The surface of LSm8 covered by this nanobody was a patch of β-strands and short loops, where leucine and isoleucine side chains lay beside exposed backbone, with charged residues around the rim. All the structures and effects on binding described here came from computation, not experiment.

The target, the U6 snRNA-associated Sm-like protein LSm8: MSQLMSYVDRRVSVIMNDGRLVVGTLRGLDQMTNIIMQACQERIFSEDDGVEVVNLGLYLIRGDNIAVVGLIDEEADKELDLDALRGEPLTPLTH

The starting nanobody: QVQLQESGGGLVQAGGSLRLSCAAAGRTSDLAIMGWFRQAPGKEREFVGTMLLSSGSAYYADSVKGRFIISRDNAKNTVYLQMNSLKPEDTAVYYCAAVQEDERTGRNTQYWGQGTQVTVSS

This is the structural model for those sequences.
Amino acid sequence: MSQLMSYVDRRVSVIMNDGRLVVGTLRGLDQMTNIIMQACQERIFSEDDGVEVVNLGLYLIRGDNIAVVGLIDEEADKELDLDALRGEPLTPLTH
Amino acid sequence: QVQLQESGGGLVQAGGSLRLSCAAAGRTSDLAIMGWFRQAPGKEREFVGTMLLSSGSAYYADSVKGRFIISRDNAKNTVYLQMNSLKPEDTAVYYCAAVQEDERTGRNTQYWGQGTQVTVSS
């Protein structure tokens, strides 16, 4: 809770336990770390094509589905050529 | 599947107050977020505030903090926006938004109302 509070009103990347990558502006959270994000996009990597961007708008991510949250360096992010990036899709995290 | 209907808009003088309502109908179980956005003529739609329905936690844009309050009814299917100390800059069409989470997939579906006009005169 406390470290994520400092990310409120900042753009973040969230890696979800189900393998999804979501980028958006953090707008709020609760004590269970459920988060509200705005201007969200899912970024979908593949080995054969560039990153597909799916606009999600206002989005909830449940705390139990969050694997990693990181601040976005917006200058570096603007310089990414998403059409040229390739990568193996993340698989859902299991124990 | 979820329909949102705003009400309560109108004309008010600067310094006045209005209360907007947003009623959700349809399959409203699993609504996770309800909130408010606004769009002034010639501008992009702007975040006003949102509420996590499970906890009642609300978050606001800096431009409205301390003046606007989001609340909800006990059934969590109607949210309100109490707008106090209104300024001409608050003039906009106010839209209700809601997010429903599919608990099986974690995918969200968002819904929007048709909007209600708020005009603040000086």
């Amino acid at each position: 809770m406390s470290q994520l509070m400092s990310y409120v009103d900042r753009r973040v990347s969230v890696i979800m336990n189900d393998g999804r990558l979501v980028v958006g502006t953090l707008r709020g959270l609760d004590q269970m770390t459920n988060i509200i994000m705005q201007a969200c996009q899912e970024r979908i990597f593949s080995e054969d094509d560039g990153v597909e961007v799916v606009n999600l708008g206002l989005y909830l991510i449940r705390g139990d589905n969050i694997a990693v949250v990181g601040l976005i360096d917006e200058e570096a992010d603007k310089e990414l050529d998403l059409d040229a990036l390739r990568g193996e899709p993340l698989t859902p995290l299991t124990h | 599947q979820v329909q949102l209907q705003e009400s309560g808009g109108g004309l008010v003088q600067a310094g006045g107050s209005l209360r907007l309502s947003c009623a959700a109908a349809g399959r409203t179980s699993d609504l996770a977020i309800m909130g408010w956005f606004r769009q002034a003529p010639g501008k992009e739609r702007e975040f006003v505030g949102t509420m996590l329905l499970s906890s009642g936690s609300a978050y606001y844009a800096d431009s409205v903090k301390g003046r606007f309050i989001i609340s909800r009814d006990n059934a969590k299917n109607t949210v309100y926006l109490q707008m106090n100390s209104l300024k001409p800059e608050d003039t906009a069409v106010y839209y209700c938004a809601a997010v429903q989470e599919d608990e099986r997939t974690g995918r969200n579906t968002q819904y929007w109302g048709q909007g209600t006009q708020v005009t603040v005169s000086s």

Residues are numbered sequentially along each chain, not by an antibody scheme. Every mutation was made in the binder, on the running best, which at first was the starting design.

The first step changed tyrosine 59 to lysine and asparagine 108 to proline. The tyrosine, in CDR2, had lain against target Arg27, Gly28 and Leu29, hydrogen bonding to the Leu29 backbone. The asparagine, in CDR3, had touched target Tyr59 and Leu60, bonding to the Leu60 backbone. For binding, the pair was predicted to be very harmful. The complex could not be modelled with confidence, so neither mutation could be singled out.

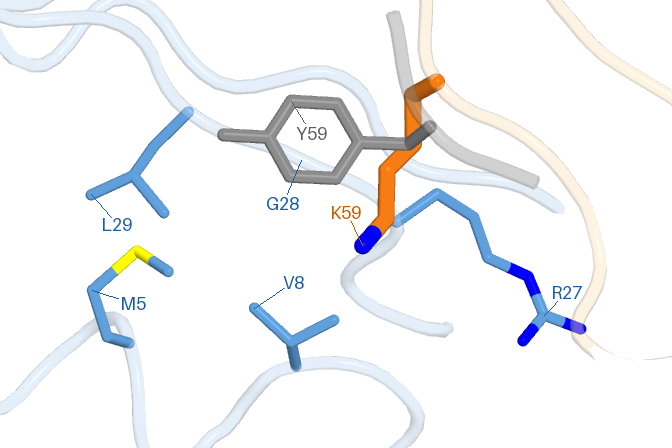
Tyrosine 59 to lysine near target Arg27, Gly28 and Leu29, with the old side chain gray, the new one orange and target residues blue. Here and below, any dashes link polar atoms that lie close in one sampled model; some don't hold up in repeat predictions, and the text doesn't count them.

Next came serine 57 to asparagine, at a CDR2 position that grazed target Leu29 and Asp30, with asparagine 108 to tyrosine, beside target Tyr59 and Leu60. The computed result was a loss relative to the running best. Again no reliable binding geometry emerged to explain it.

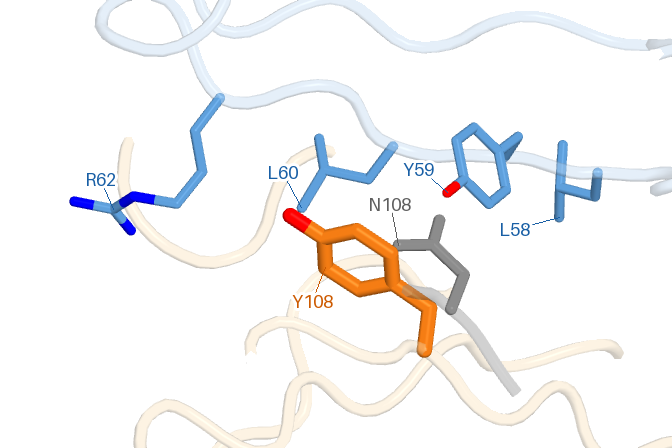
Asparagine 108 to tyrosine near target Tyr59 and Leu60.

The third step, isoleucine 33 to valine, shortened a CDR1 side chain resting on target Ile36 and Leu60. Contact with the target was expected to strengthen greatly, and this became the running best. Valine kept both partners, while binder Thr50 gained a hydrogen bond to the target's Arg27 backbone and binder Tyr59 reached target Val8. The smaller side chain may have let neighbouring CDR2 settle more comfortably.

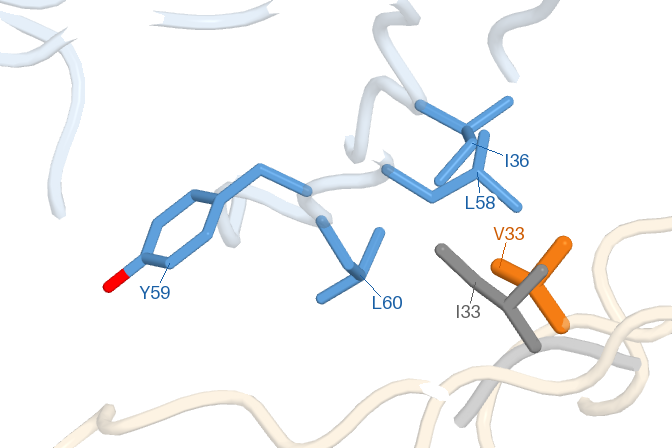
Isoleucine 33 to valine near target Ile36 and Leu60.

Leucine 52 to phenylalanine was then paired with glutamine 110 to glutamate. The CDR2 leucine had covered target Gly28, Leu29, Asp30 and Asn34, and the CDR3 glutamine had touched target Leu58 and bonded to its backbone. The binder was predicted to bind more avidly, and both mutations were carried forward. Phenylalanine additionally reached target Ile35, Ile36 and Leu60, while glutamate kept only the hydrogen bond. A broad ring plausibly filled this patch better, though the two mutations were not tested apart.

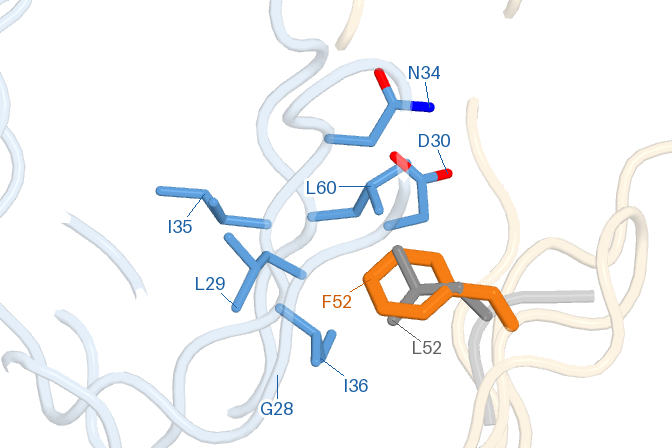
Leucine 52 to phenylalanine near target Gly28, Asn34, Ile36 and Leu60.

The fifth step combined serine 57 to leucine, beside target Asp30, with tyrosine 59 to isoleucine, over target Gly28 and Leu29. The model left this variant about as able to bind as before, and it was not kept. Leucine still met Asp30, but isoleucine held only Gly28 and lost the backbone hydrogen bond. New CDR3 contacts with target Arg20, Gly57 and Tyr59 may have compensated.

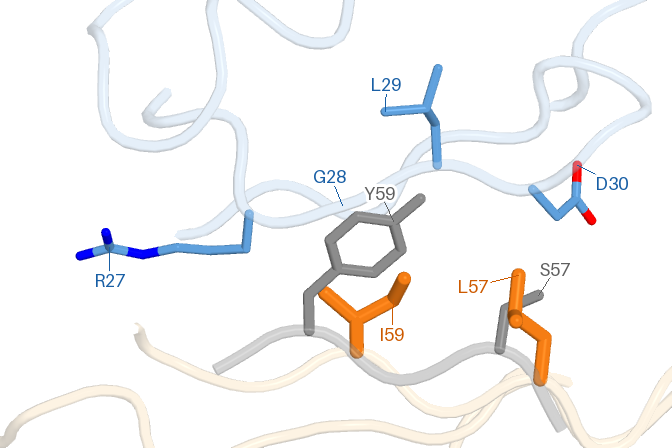
Tyrosine 59 to isoleucine and serine 57 to leucine near target Gly28, Leu29 and Asp30.

Glutamate 101 to isoleucine replaced a CDR3 residue that touched target Leu60 and formed a salt bridge with target Arg62. Predicted affinity held steady, and the running best stood. Isoleucine retained only Leu60, suggesting that the salt bridge added little, as is common when water competes for charges.

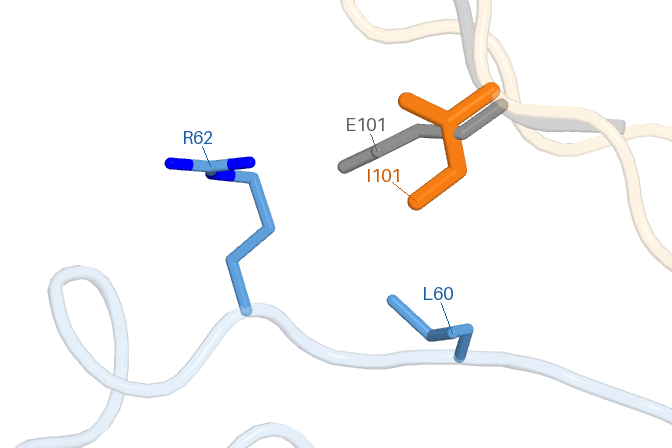
Glutamate 101 to isoleucine near target Leu60 and Arg62.

Two CDR2 mutations followed, threonine 50 to arginine and serine 55 to proline. The threonine had bonded to the target's Arg27 backbone, and the serine had brushed target Asp30. Their modelled effect on binding was severely harmful. Arginine kept the bond and proline made no lasting contact, but binder Phe52 lost target Asn34 and Leu60, and binder Tyr59 shifted from target Gly28 toward Val8 and Asp9. Either arginine's bulk or proline's rigidity could have displaced the loop.

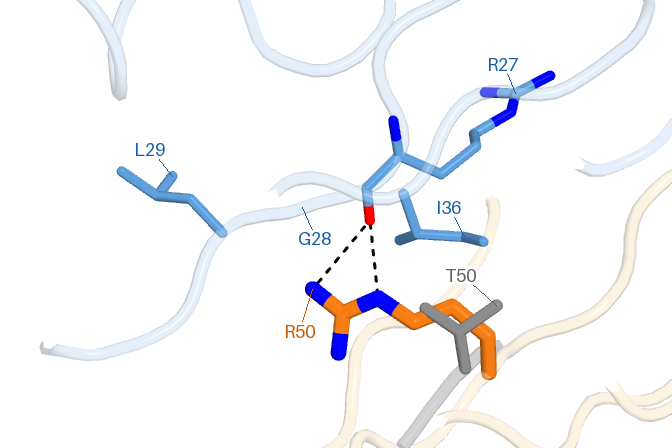
Threonine 50 to arginine near target Arg27, Gly28 and Ile36.

The eighth step made phenylalanine 52 to tyrosine, in the patch around target Gly28 and Ile36, and arginine 107 to lysine. This CDR3 arginine had lain against the like-charged target Arg20 while pairing with target Glu42. The prediction was a large loss relative to the running best. Tyrosine hydrogen bonded to the backbone of target Gly28, Asn34 and Ile36 but lost Ile35, and lysine merely skimmed target Tyr59. Burying a hydroxyl may have cost more than those bonds repaid, although the lysine could have contributed.

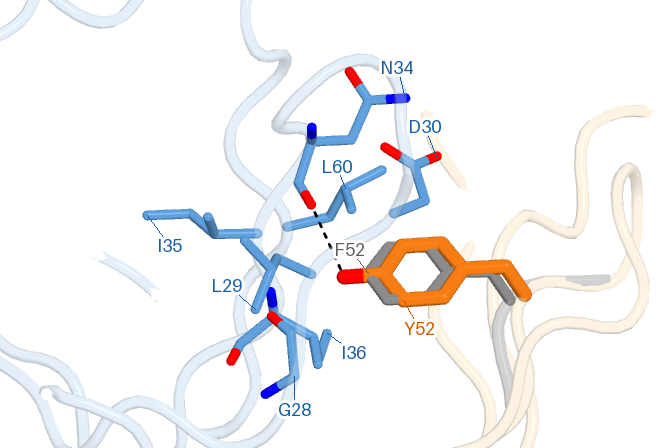
Phenylalanine 52 to tyrosine near target Gly28, Asn34 and Ile36.

Glycine 106 to tyrosine put a ring at a CDR3 position only faintly in contact with target Arg20, Tyr59 and Leu60. Binding was expected to persist essentially unchanged, and the mutation was dropped. The ring met target Arg62, but binder Trp112 left target Leu58, perhaps an even trade.

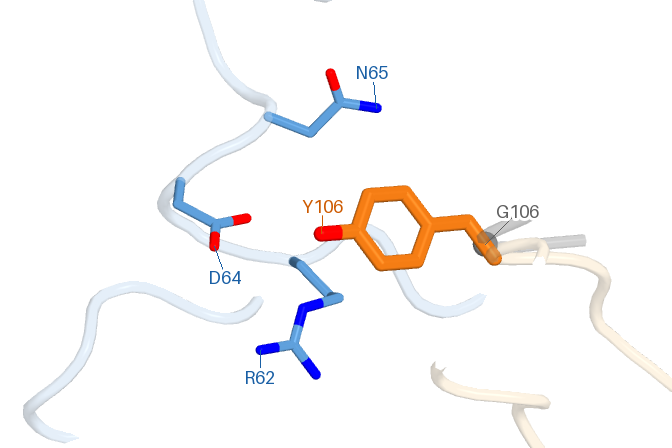
Glycine 106 to tyrosine near target Arg62.

The tenth step, asparagine 108 to arginine, returned to the residue against target Tyr59 and Leu60. In the model, the binder bound less avidly. Arginine preserved those contacts and the backbone hydrogen bond, but brought its positive charge near target Arg20. Repulsion was a likely cause, and binder Phe52 also lost target Leu60.

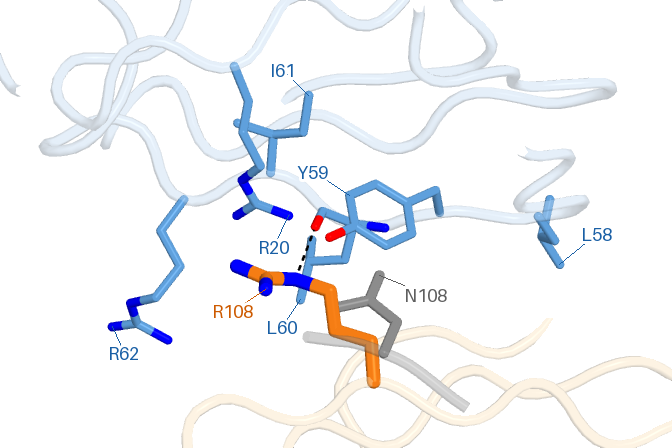
Asparagine 108 to arginine near target Arg20, Tyr59 and Leu60.

Glutamine 100 to serine, at a CDR3 position with no stable target contact, came with arginine 107 to glutamate, near target Arg20 and Glu42. The variant was predicted to be just as able to bind, and was set aside. Neither new residue engaged the target. Losing both an attraction and a repulsion may have balanced out, which also cast more suspicion on binder Tyr52 in the eighth step.

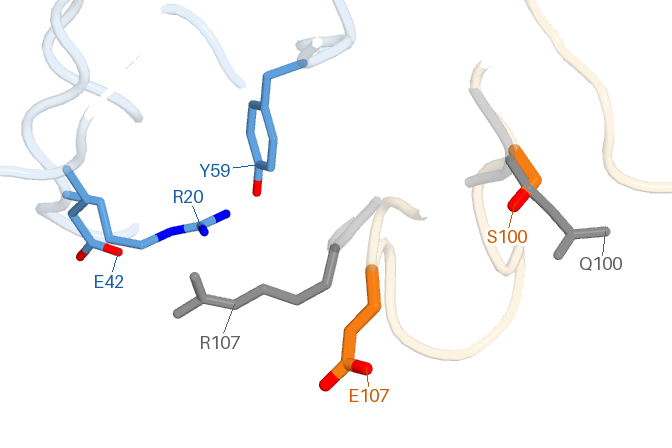
Arginine 107 to glutamate and glutamine 100 to serine, with target Arg20 and Glu42.

The twelfth step joined serine 57 to isoleucine, next to target Asp30, with glutamate 101 to tyrosine, against target Leu60 and Arg62. Computed affinity rose, making this the running best. Isoleucine stayed on Asp30, tyrosine kept both partners without the salt bridge, and binder Tyr59 regained target Val8 and Arg27. An aromatic ring can lie against both leucine and arginine, which may have helped, but the credit belonged to the pair.

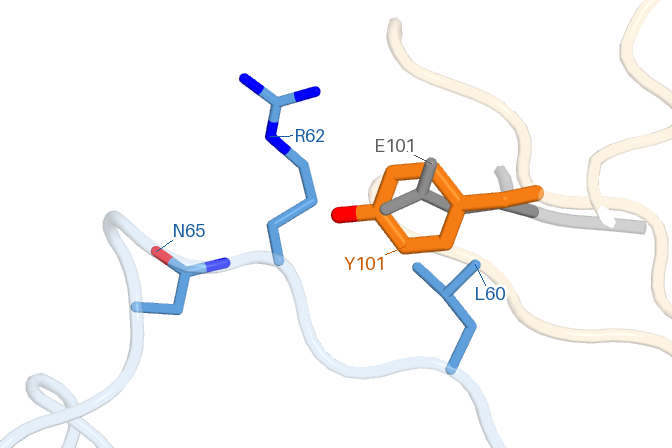
Glutamate 101 to tyrosine near target Leu60 and Arg62.

Asparagine 108 to tryptophan then enlarged the side chain on target Tyr59 and Leu60. For binding, it was predicted to be inconsequential, and it was not adopted. Tryptophan touched both residues without the hydrogen bond, while binder Tyr101 lost target Leu60 and Arg62. One ring seemingly substituted for the other.

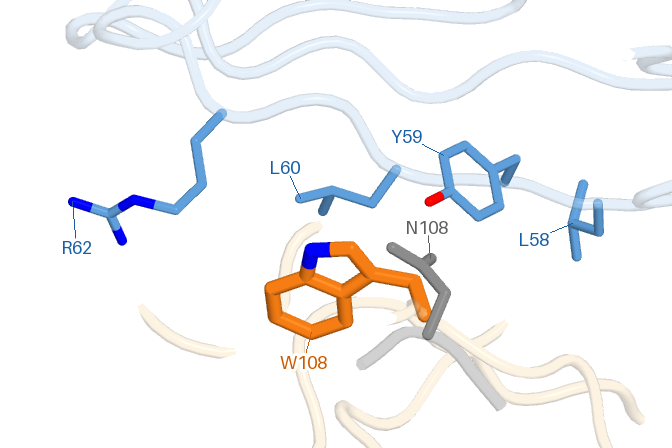
Asparagine 108 to tryptophan near target Tyr59, Leu60 and Arg62.

Alanine 32 to serine altered a CDR1 residue that scarcely reached target Leu60. The computed result was parity with the running best, which stayed in place. Serine was equally distant, so its hydroxyl probably had little to act on.

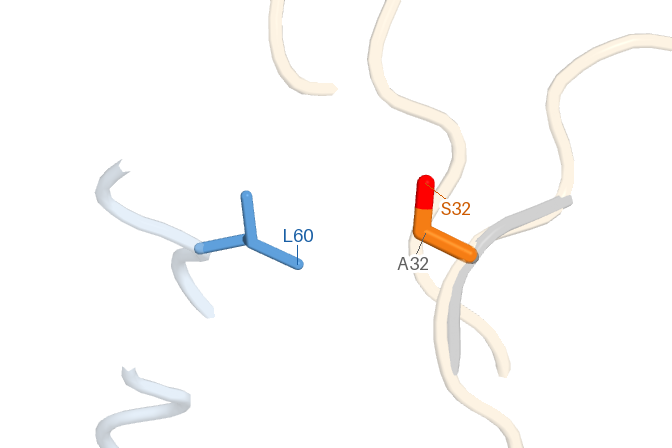
Alanine 32 to serine near target Leu60.

Phenylalanine 52 to serine removed the ring covering target Gly28 to Asp30 and Asn34 to Ile36. Binding was expected to weaken sharply. Serine only grazed Asp30, and binder Tyr59 lost target Arg27 and its bond to the Leu29 backbone. This single mutation suggested that the ring both filled the patch and steadied its neighbours.

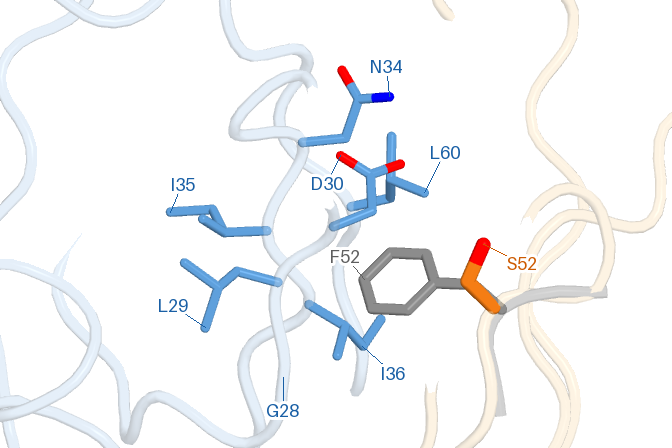
Phenylalanine 52 to serine near target Gly28, Asp30 and Ile36.

The sixteenth step combined phenylalanine 52 to asparagine, over that same patch, with tyrosine 59 to histidine, which had spanned target Val8 and Arg27 to Leu29. The binder was predicted to bind less avidly. Asparagine made only glancing contacts, and histidine gave up Gly28 and Leu29 for a hydrogen bond to target Asp9. The new bond apparently could not repay the lost packing.

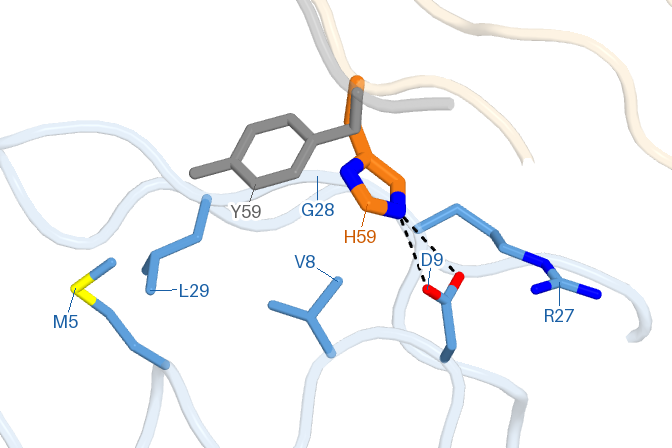
Tyrosine 59 to histidine near target Val8, Asp9 and Arg27.

The best design overall came from the twelfth step and carried Val33, Phe52, Ile57, Tyr101 and Glu110. It was predicted to bind far better than the start, with a confidently modelled interface.

Its sequence: QVQLQESGGGLVQAGGSLRLSCAAAGRTSDLAVMGWFRQAPGKEREFVGTMFLSSGIAYYADSVKGRFIISRDNAKNTVYLQMNSLKPEDTAVYYCAAVQYDERTGRNTEYWGQGTQVTVSS

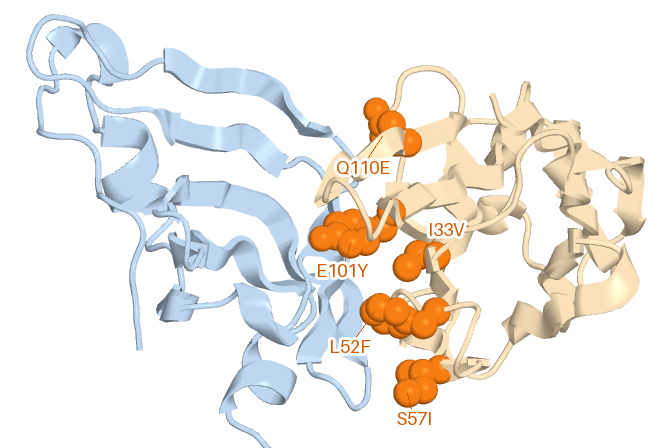
The whole final complex, with the target pale blue, the binder pale orange and side chains that differ from the start as orange spheres.

The predictions favored a binder that covered LSm8 with well-fitted, mostly nonpolar side chains. Binder position 52 wanted phenylalanine against target Gly28 to Asp30 and Asn34 to Ile36, and position 33 preferred valine to isoleucine beside target Ile36. Binder Ile57 on target Asp30 and Tyr101 on target Leu60 and Arg62 were favored together. Binder Tyr59, Asn108 and Glu110 hydrogen bonded to the target's backbone, though the first two could be replaced without loss in some variants, while binder Phe37, Val99 and Trp112 covered target Leu58. The salt bridges from binder positions 101 and 107 appeared dispensable. The predictions argued against small or polar residues at binder position 52, arginine at 108 near target Arg20, and arginine at 50 combined with proline at 55.